Client: The target is the archaeal small ribosomal subunit protein eS17, and the site is a mostly helical surface with an adjoining loop.

Target sequence: MGKVRPRLVKRAAEQMVEKHPAKFSEEFGNNKKSVSALLEVPSKRVRNMIAGYTTRLVKQDKRKQQ

Starting nanobody, numbered sequentially along the chain: QVQLQESGGGLVQAGGSLKLSCTASGLTVILNPMGWFRQIARKKREFVASIIVLLDSTNYLDSVKGRFIISRDDAKNTLYLQMNSLKPEDTAVYYCAAIRALSDSTDESDFKYWGQGTQVTVSS

Structure prediction before any mutation:
Amino acid sequence: MGKVRPRLVKRAAEQMVEKHPAKFSEEFGNNKKSVSALLEVPSKRVRNMIAGYTTRLVKQDKRKQQ
Amino acid sequence: QVQLQESGGGLVQAGGSLKLSCTASGLTVILNPMGWFRQIARKKREFVASIIVLLDSTNYLDSVKGRFIISRDDAKNTLYLQMNSLKPEDTAVYYCAAIRALSDSTDESDFKYWGQGTQVTVSS
Repeated sequence: MGKVRPRLVKRAAEQMVEKHPAKFSEEFGNNKKSVSALLEVPSKRVRNMIAGYTTRLVKQDKRKQQ
Repeated sequence: QVQLQESGGGLVQAGGSLKLSCTASGLTVILNPMGWFRQIARKKREFVASIIVLLDSTNYLDSVKGRFIISRDDAKNTLYLQMNSLKPEDTAVYYCAAIRALSDSTDESDFKYWGQGTQVTVSS
């Protein structure tokens, strides 16, 4: 429980955006709130890591949609 | 707010099969570690199987390995336990359980959410 592997952070972000696309946007502040609503995390650092990755994923998805 | 509802229990003869289901709300089977535990009459509740989708990890009690298969249906947010080659000693109340937090734990004490259980009875 104490250490969170980077792969776990990445996979959680990917699944959150895939399964709850309406809860995530290009705005990091919104995404921090959405991560906390979906999952308990051990620290603010882990929450921010997940939120940062979700933000990156949304920006990538938006560019692909044109 | 978290709800876990088991189904699929019943009476079956030794050597038979059953498939248990656990429908979840308030959490997701993809994000949250999920497991099956059983309470055999007059014994301590014991771990049966777990799945951590984020880690591609499954774990089984040694005595059920090769006979029981844990799985899930992501679209239905449902966890399964396929029980084959059932023996009378598998008779128990089976519980679905979950950890709502980001975790790689299989310890029973970390599972905070539990269903009401479903009875499985294996006759000889």

How do they meet?

Consultant: All structures and outcomes here are computed, and none has been confirmed by experiment. In CDR1, I30 rests on target Q15 and K19, and L31 on target A12 and M16. In CDR2, L54 and L55 meet target L8, while D56 forms a salt bridge with target R11. In CDR3, A101 and L102 lie along the target loop at E40, and D104 pairs with target R5. Each candidate is compared with the template, the best design so far.

Client: Does R to Y at position 100 hurt the nanobody's binding?

Consultant: Yes, it is predicted to hurt binding. Binder R100 only grazes target L39 and E40, yet with tyrosine no reliable pose emerges. Those light contacts don't explain the loss.

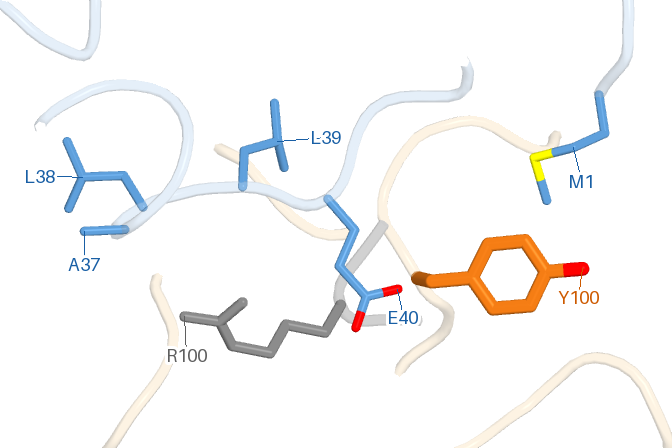
R to Y at position 100, laid onto the template's pose near target A37 to E40, with the old side chain gray, the new one orange and target residues blue. Only one of the repeated predictions is pictured each time, with dashes for its possible hydrogen bonds; some don't hold up in repeat predictions, and the text doesn't count them.

Client: Does R to D at position 100 give the target a stronger partner than the template?

Consultant: No, a weaker one is predicted, with no dependable placement. Aspartate could be repelled by target E40, although that would not account for the tyrosine result.

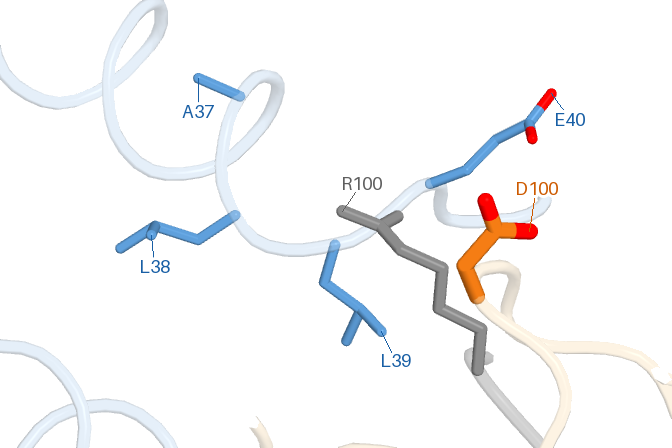
R to D at position 100, with target A37, L38, L39 and E40.

Client: What happens to affinity with L to G at position 55, D to G at position 56 and D to S at position 107?

Consultant: Predicted affinity falls, and the pose becomes uncertain. The glycines remove the side chains that meet target L8 and R11, and may loosen CDR2. Binder D107 has no steady contact to lose, but the three effects can't be separated.

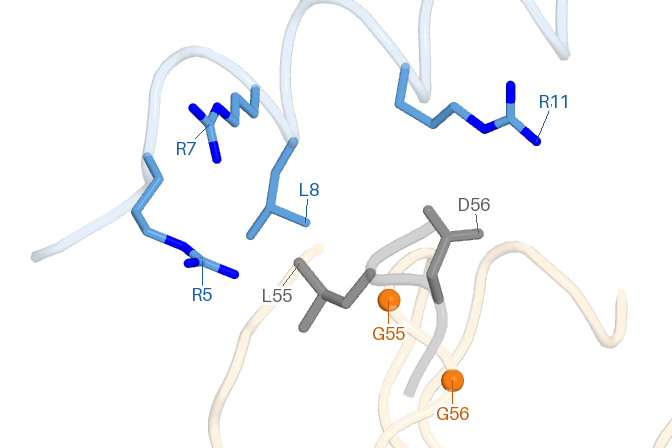
L to G at position 55 and D to G at position 56, with target L8 and R11.

Client: Does L to M at position 55 impair binding?

Consultant: No, modelled binding is left intact. Methionine, also hydrophobic, covers target L8 as leucine does. Binder L31 loses contact with target A12, and binder L54 its backbone hydrogen bond to target R11. With no net gain, the template stays.

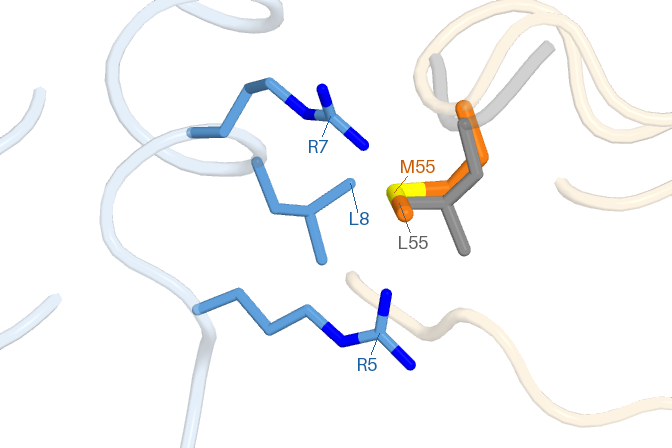
L to M at position 55, with target R5, R7 and L8.

Client: Is binding preserved with A to L at position 101 and S to G at position 103?

Consultant: No, the prediction is reduced binding, without a trustworthy pose. Binder A101 sits against target E40, while binder S103 has no steady partner. Leucine may fit poorly, or glycine may make CDR3 too flexible.

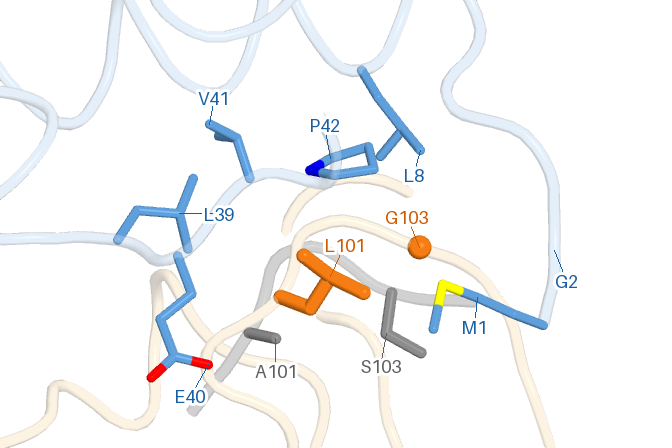
A to L at position 101 and S to G at position 103, with target L8 and L39 to P42.

Client: Does D to E at position 104 hurt binding?

Consultant: No, predicted binding is essentially unchanged. The salt bridge with target R5 gives way to a hydrogen bond to its backbone, and the longer side chain lies against target R5 and L8. It looks like an even trade, and the template keeps aspartate.

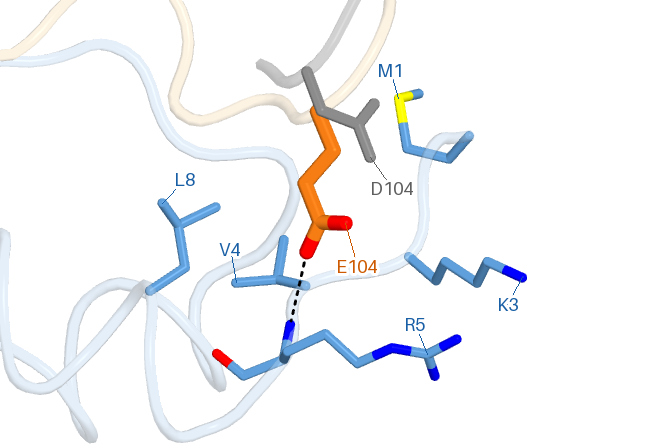
D to E at position 104, with target V4, R5 and L8.

Client: Do I to A at position 30 and L to Q at position 54 make a stronger partner?

Consultant: No, a weaker one is expected, and it has no clear pose. Alanine shortens the side chain touching target Q15 and K19. Glutamine puts a polar amide where leucine nestles among target L8, R11 and A12. Either could cost packing.

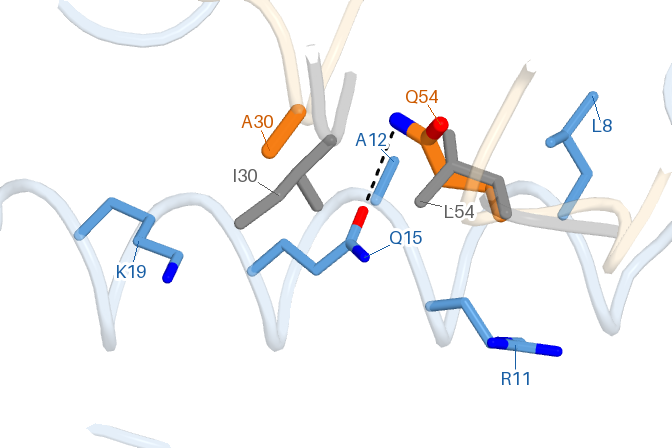
I to A at position 30 and L to Q at position 54, with target L8, R11, A12, Q15 and K19.

Client: How does affinity respond to D to G at position 56, R to A at position 100 and A to E at position 101?

Consultant: Computed affinity falls, and no convincing complex forms. The candidate gives up the salt bridge to target R11, and near target E40 it removes a positive charge and adds a negative one. Poorer charge matching is a plausible cause.

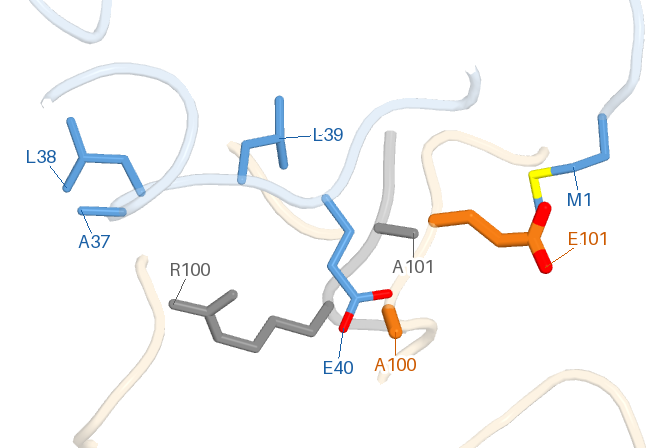
R to A at position 100 and A to E at position 101, laid onto the template's pose near target A37 to E40.

Client: Does L to Y at position 31 impair binding?

Consultant: No, it improves predicted binding. Tyrosine keeps leucine's contacts with target A12 and M16 and also reaches Q15 and L39. It probably covers more of this largely hydrophobic patch between helix and loop. This candidate becomes the template.

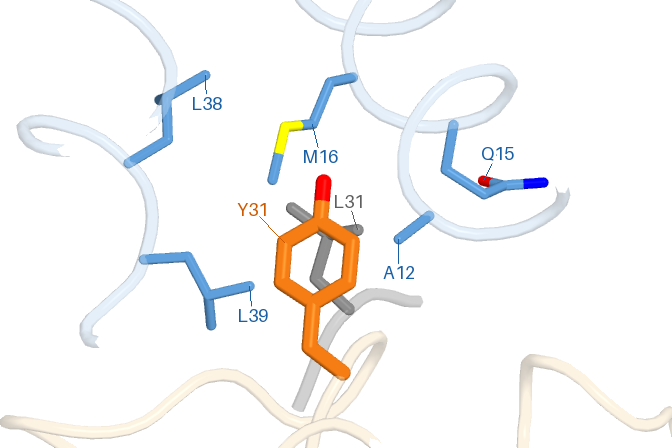
L to Y at position 31, with target A12, Q15, M16 and L39.

Client: Is binding preserved with T to D at position 28, Y to I at position 31 and S to E at position 109?

Consultant: Preserved and improved, in the prediction, so all three carry forward. Where binder T28 only brushes target L38, aspartate rests against target H20 and hydrogen-bonds to it. Binder I31 keeps target Q15, M16 and L39 but not A12, and position 109 has no steady contact either way.

The pose also shifts, adding hydrogen bonds from binder N32 to the backbone of target L38, from the backbone of framework D74 to target K19, and between the backbones of binder R100 and target E40. Binder L54, L102 and D104 let go of target L8, V4 and R5, respectively. The new hydrogen bonds may outweigh those losses, but no single substitution can take the credit.

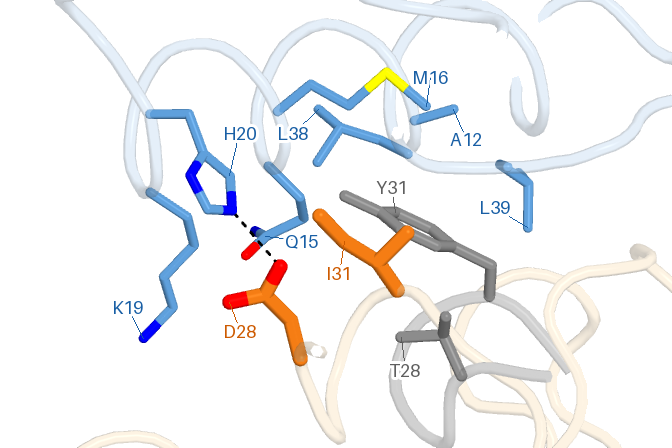
T to D at position 28 and Y to I at position 31, with target Q15, M16, H20, L38 and L39.

Client: Does D to G at position 56, on its own, hurt binding?

Consultant: Yes, it hurts predicted binding badly. The salt bridge with target R11 dwindles to a faint touch, and binder D28 and I30 lose their packing against target H20 and K19. That suggests the charge pair steadies the interface well beyond CDR2.

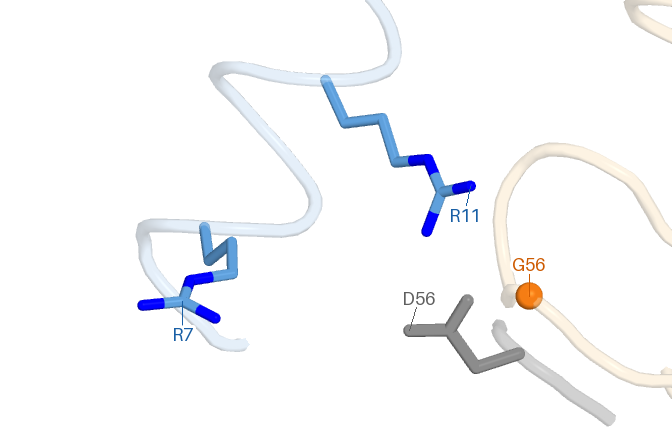
D to G at position 56, with target R7 and R11.

Client: Do I to V at position 52 and I to R at position 99 give the target a stronger partner?

Consultant: Yes, a stronger partner is predicted, and it becomes the template. Neither position steadily touches the target before or after, and binder I30 loses contact with target K19, so the contacts don't explain the gain. An indirect effect on loop shape is possible.

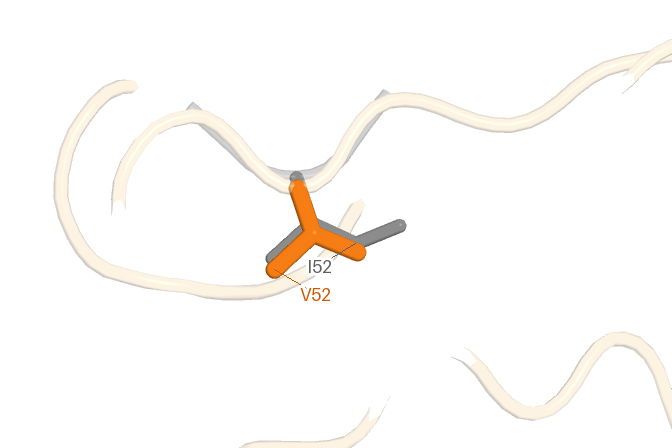
I to V at position 52, with no target residue close enough to be drawn.

Client: What happens to affinity with I to L at position 31, V to D at position 53 and L to H at position 102?

Consultant: Predicted affinity falls sharply, leaving no reliable pose. In the template, I31 meets target Q15, M16 and L39, the V53 backbone bonds to target R11, and L102 touches target L8 and L39. The more polar histidine may suit those leucines poorly, though the other substitutions could matter as much.

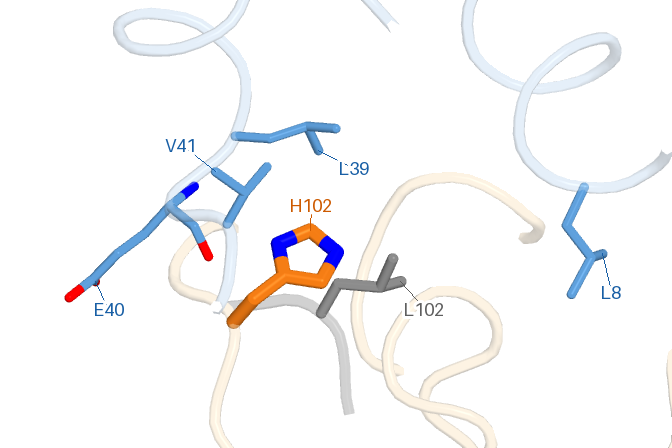
L to H at position 102, with target L8, L39, E40 and V41.

Client: Do I to W at position 30, L to Q at position 54 and L to Y at position 102 impair binding?

Consultant: Yes, modelled binding is severely impaired, and the nanobody can't be placed with confidence. Bulky rings replace the aliphatic side chains at target Q15 and at target L8 and L39, while an amide replaces the leucine on target R11 and A12. Crowding and lost hydrophobic contact are both plausible.

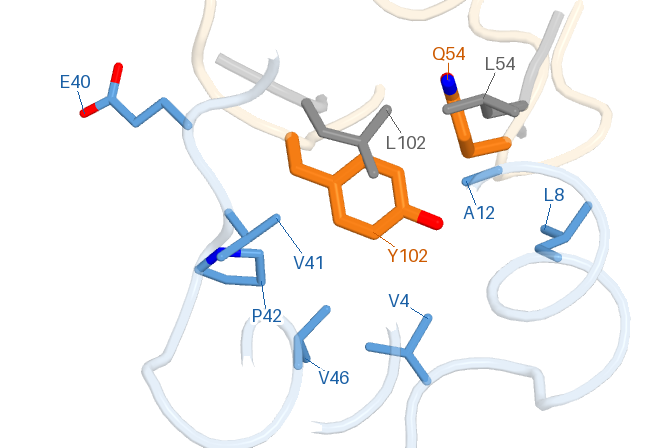
L to Q at position 54 and L to Y at position 102, with target V4, L8, A12 and E40.

Client: Is binding preserved with R to L at position 100 and A to I at position 101?

Consultant: No, it is predicted to be reduced. Leucine keeps the backbone pairing with target E40, but loses arginine's packing there and its hydrogen bond to the backbone of target A37. Isoleucine leans on target E40, which the template's alanine hardly reaches, but apparently doesn't compensate.

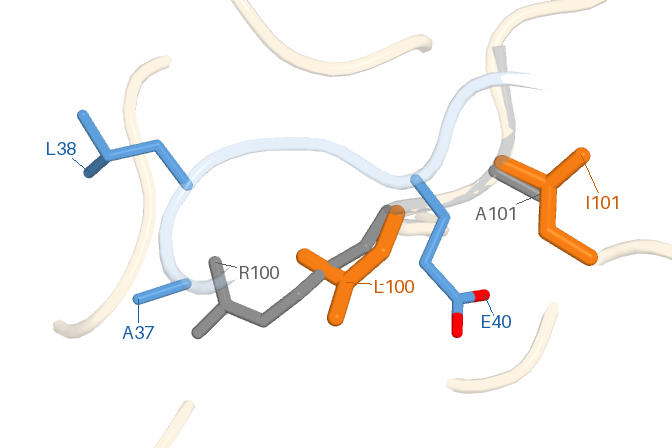
R to L at position 100 and A to I at position 101, with target A37, L38 and E40.

Client: Do N to L at position 32, V to W at position 53 and R to F at position 100 hurt binding?

Consultant: Yes, predicted binding suffers greatly, and the pose is unresolved. Leucine and phenylalanine side chains can't make the hydrogen bonds that binder N32 and R100 offer the target backbone at L38 and A37. Tryptophan might also disturb the binder's backbone bond to target R11.

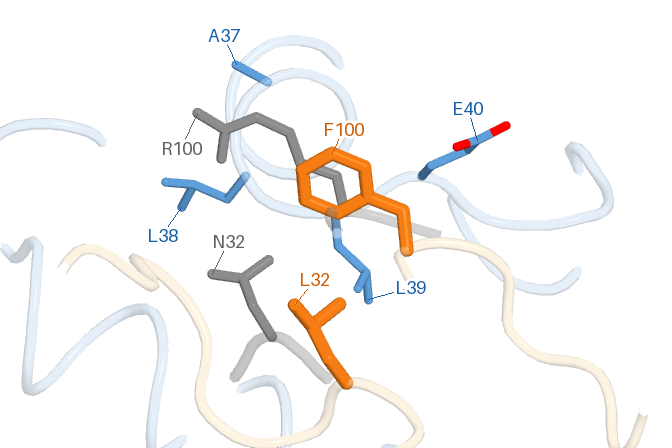
N to L at position 32 and R to F at position 100, with target A37 to E40.

Client: Do I to N at position 30, L to E at position 54 and L to K at position 55 make a stronger partner?

Consultant: No, a far weaker one is predicted, with no settled pose. Three hydrophobic side chains lying along target L8, R11, A12 and Q15 become polar or charged. Burying such groups means stripping water from them, a cost this helix face probably doesn't repay.

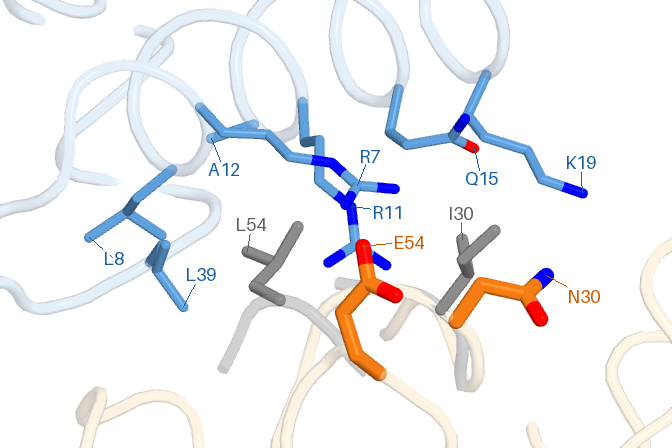
I to N at position 30 and L to E at position 54, laid onto the template's pose near target L8, R11, A12 and Q15.

Client: What happens to affinity with I to R at position 30, I to F at position 31 and L to Y at position 54?

Consultant: Computed affinity drops steeply, and no credible pose remains. The template's three side chains cover target R11, A12, Q15, M16 and L39. Arginine may be repelled by target K19, and tyrosine may crowd target A12. A ring at position 31 is harder to blame, since tyrosine helps there in the earlier pose.

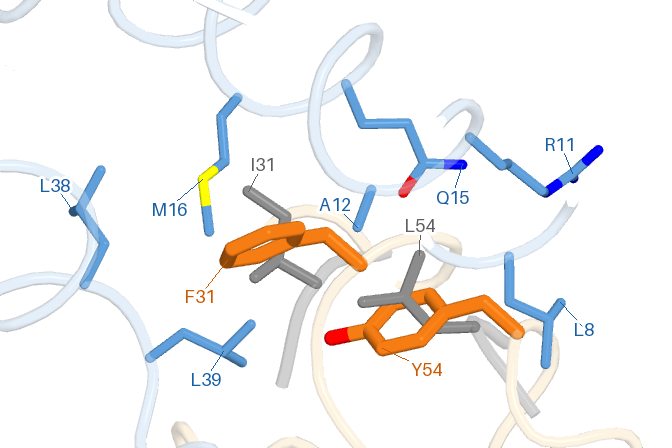
I to F at position 31 and L to Y at position 54, with target R11, A12, Q15, M16 and L39.

Client: Which design is best overall?

Consultant: The template carrying T to D at position 28, L to I at position 31, I to V at position 52, I to R at position 99 and S to E at position 109. Its predicted binding is far better than the starting design's, and its interface is modelled with confidence.

Final sequence: QVQLQESGGGLVQAGGSLKLSCTASGLDVIINPMGWFRQIARKKREFVASIVVLLDSTNYLDSVKGRFIISRDDAKNTLYLQMNSLKPEDTAVYYCAARRALSDSTDEEDFKYWGQGTQVTVSS

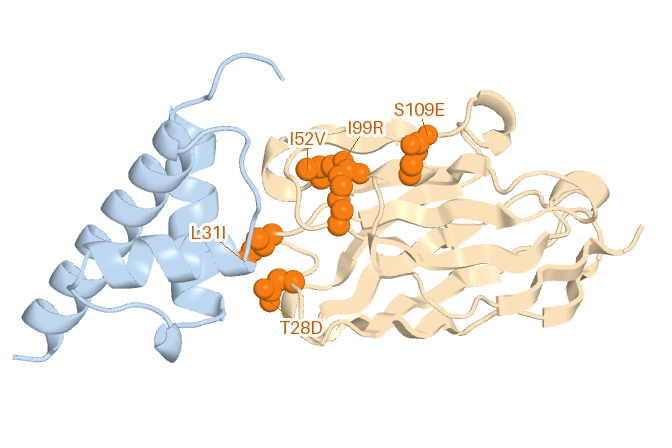
The whole final complex, with the target pale blue, the binder pale orange and side chains that differ from the start as orange spheres.

Client: What does this target want from a binder?

Consultant: The predictions favor a hydrophobic center with polar anchors around it. Aliphatic side chains at binder positions 30, 31, 54, 55 and 102 cover the target helix from L8 to M16, along with target L39. In the earlier pose, methionine is tolerated at 55 and tyrosine beats leucine at 31.

The best-supported anchor is binder D56, paired with target R11. The favored design also has D28 bonding to target H20, and N32 and R100 bonding to the target backbone at L38 and A37. The backbones of binder R100 and L102 pair with that of target E40.

The predictions argue against removing the acid at 56 or replacing the arginine at 100. They also disfavor polar, charged or bulky aromatic side chains at 30, 54 and 102, though that evidence comes entirely from combined substitutions.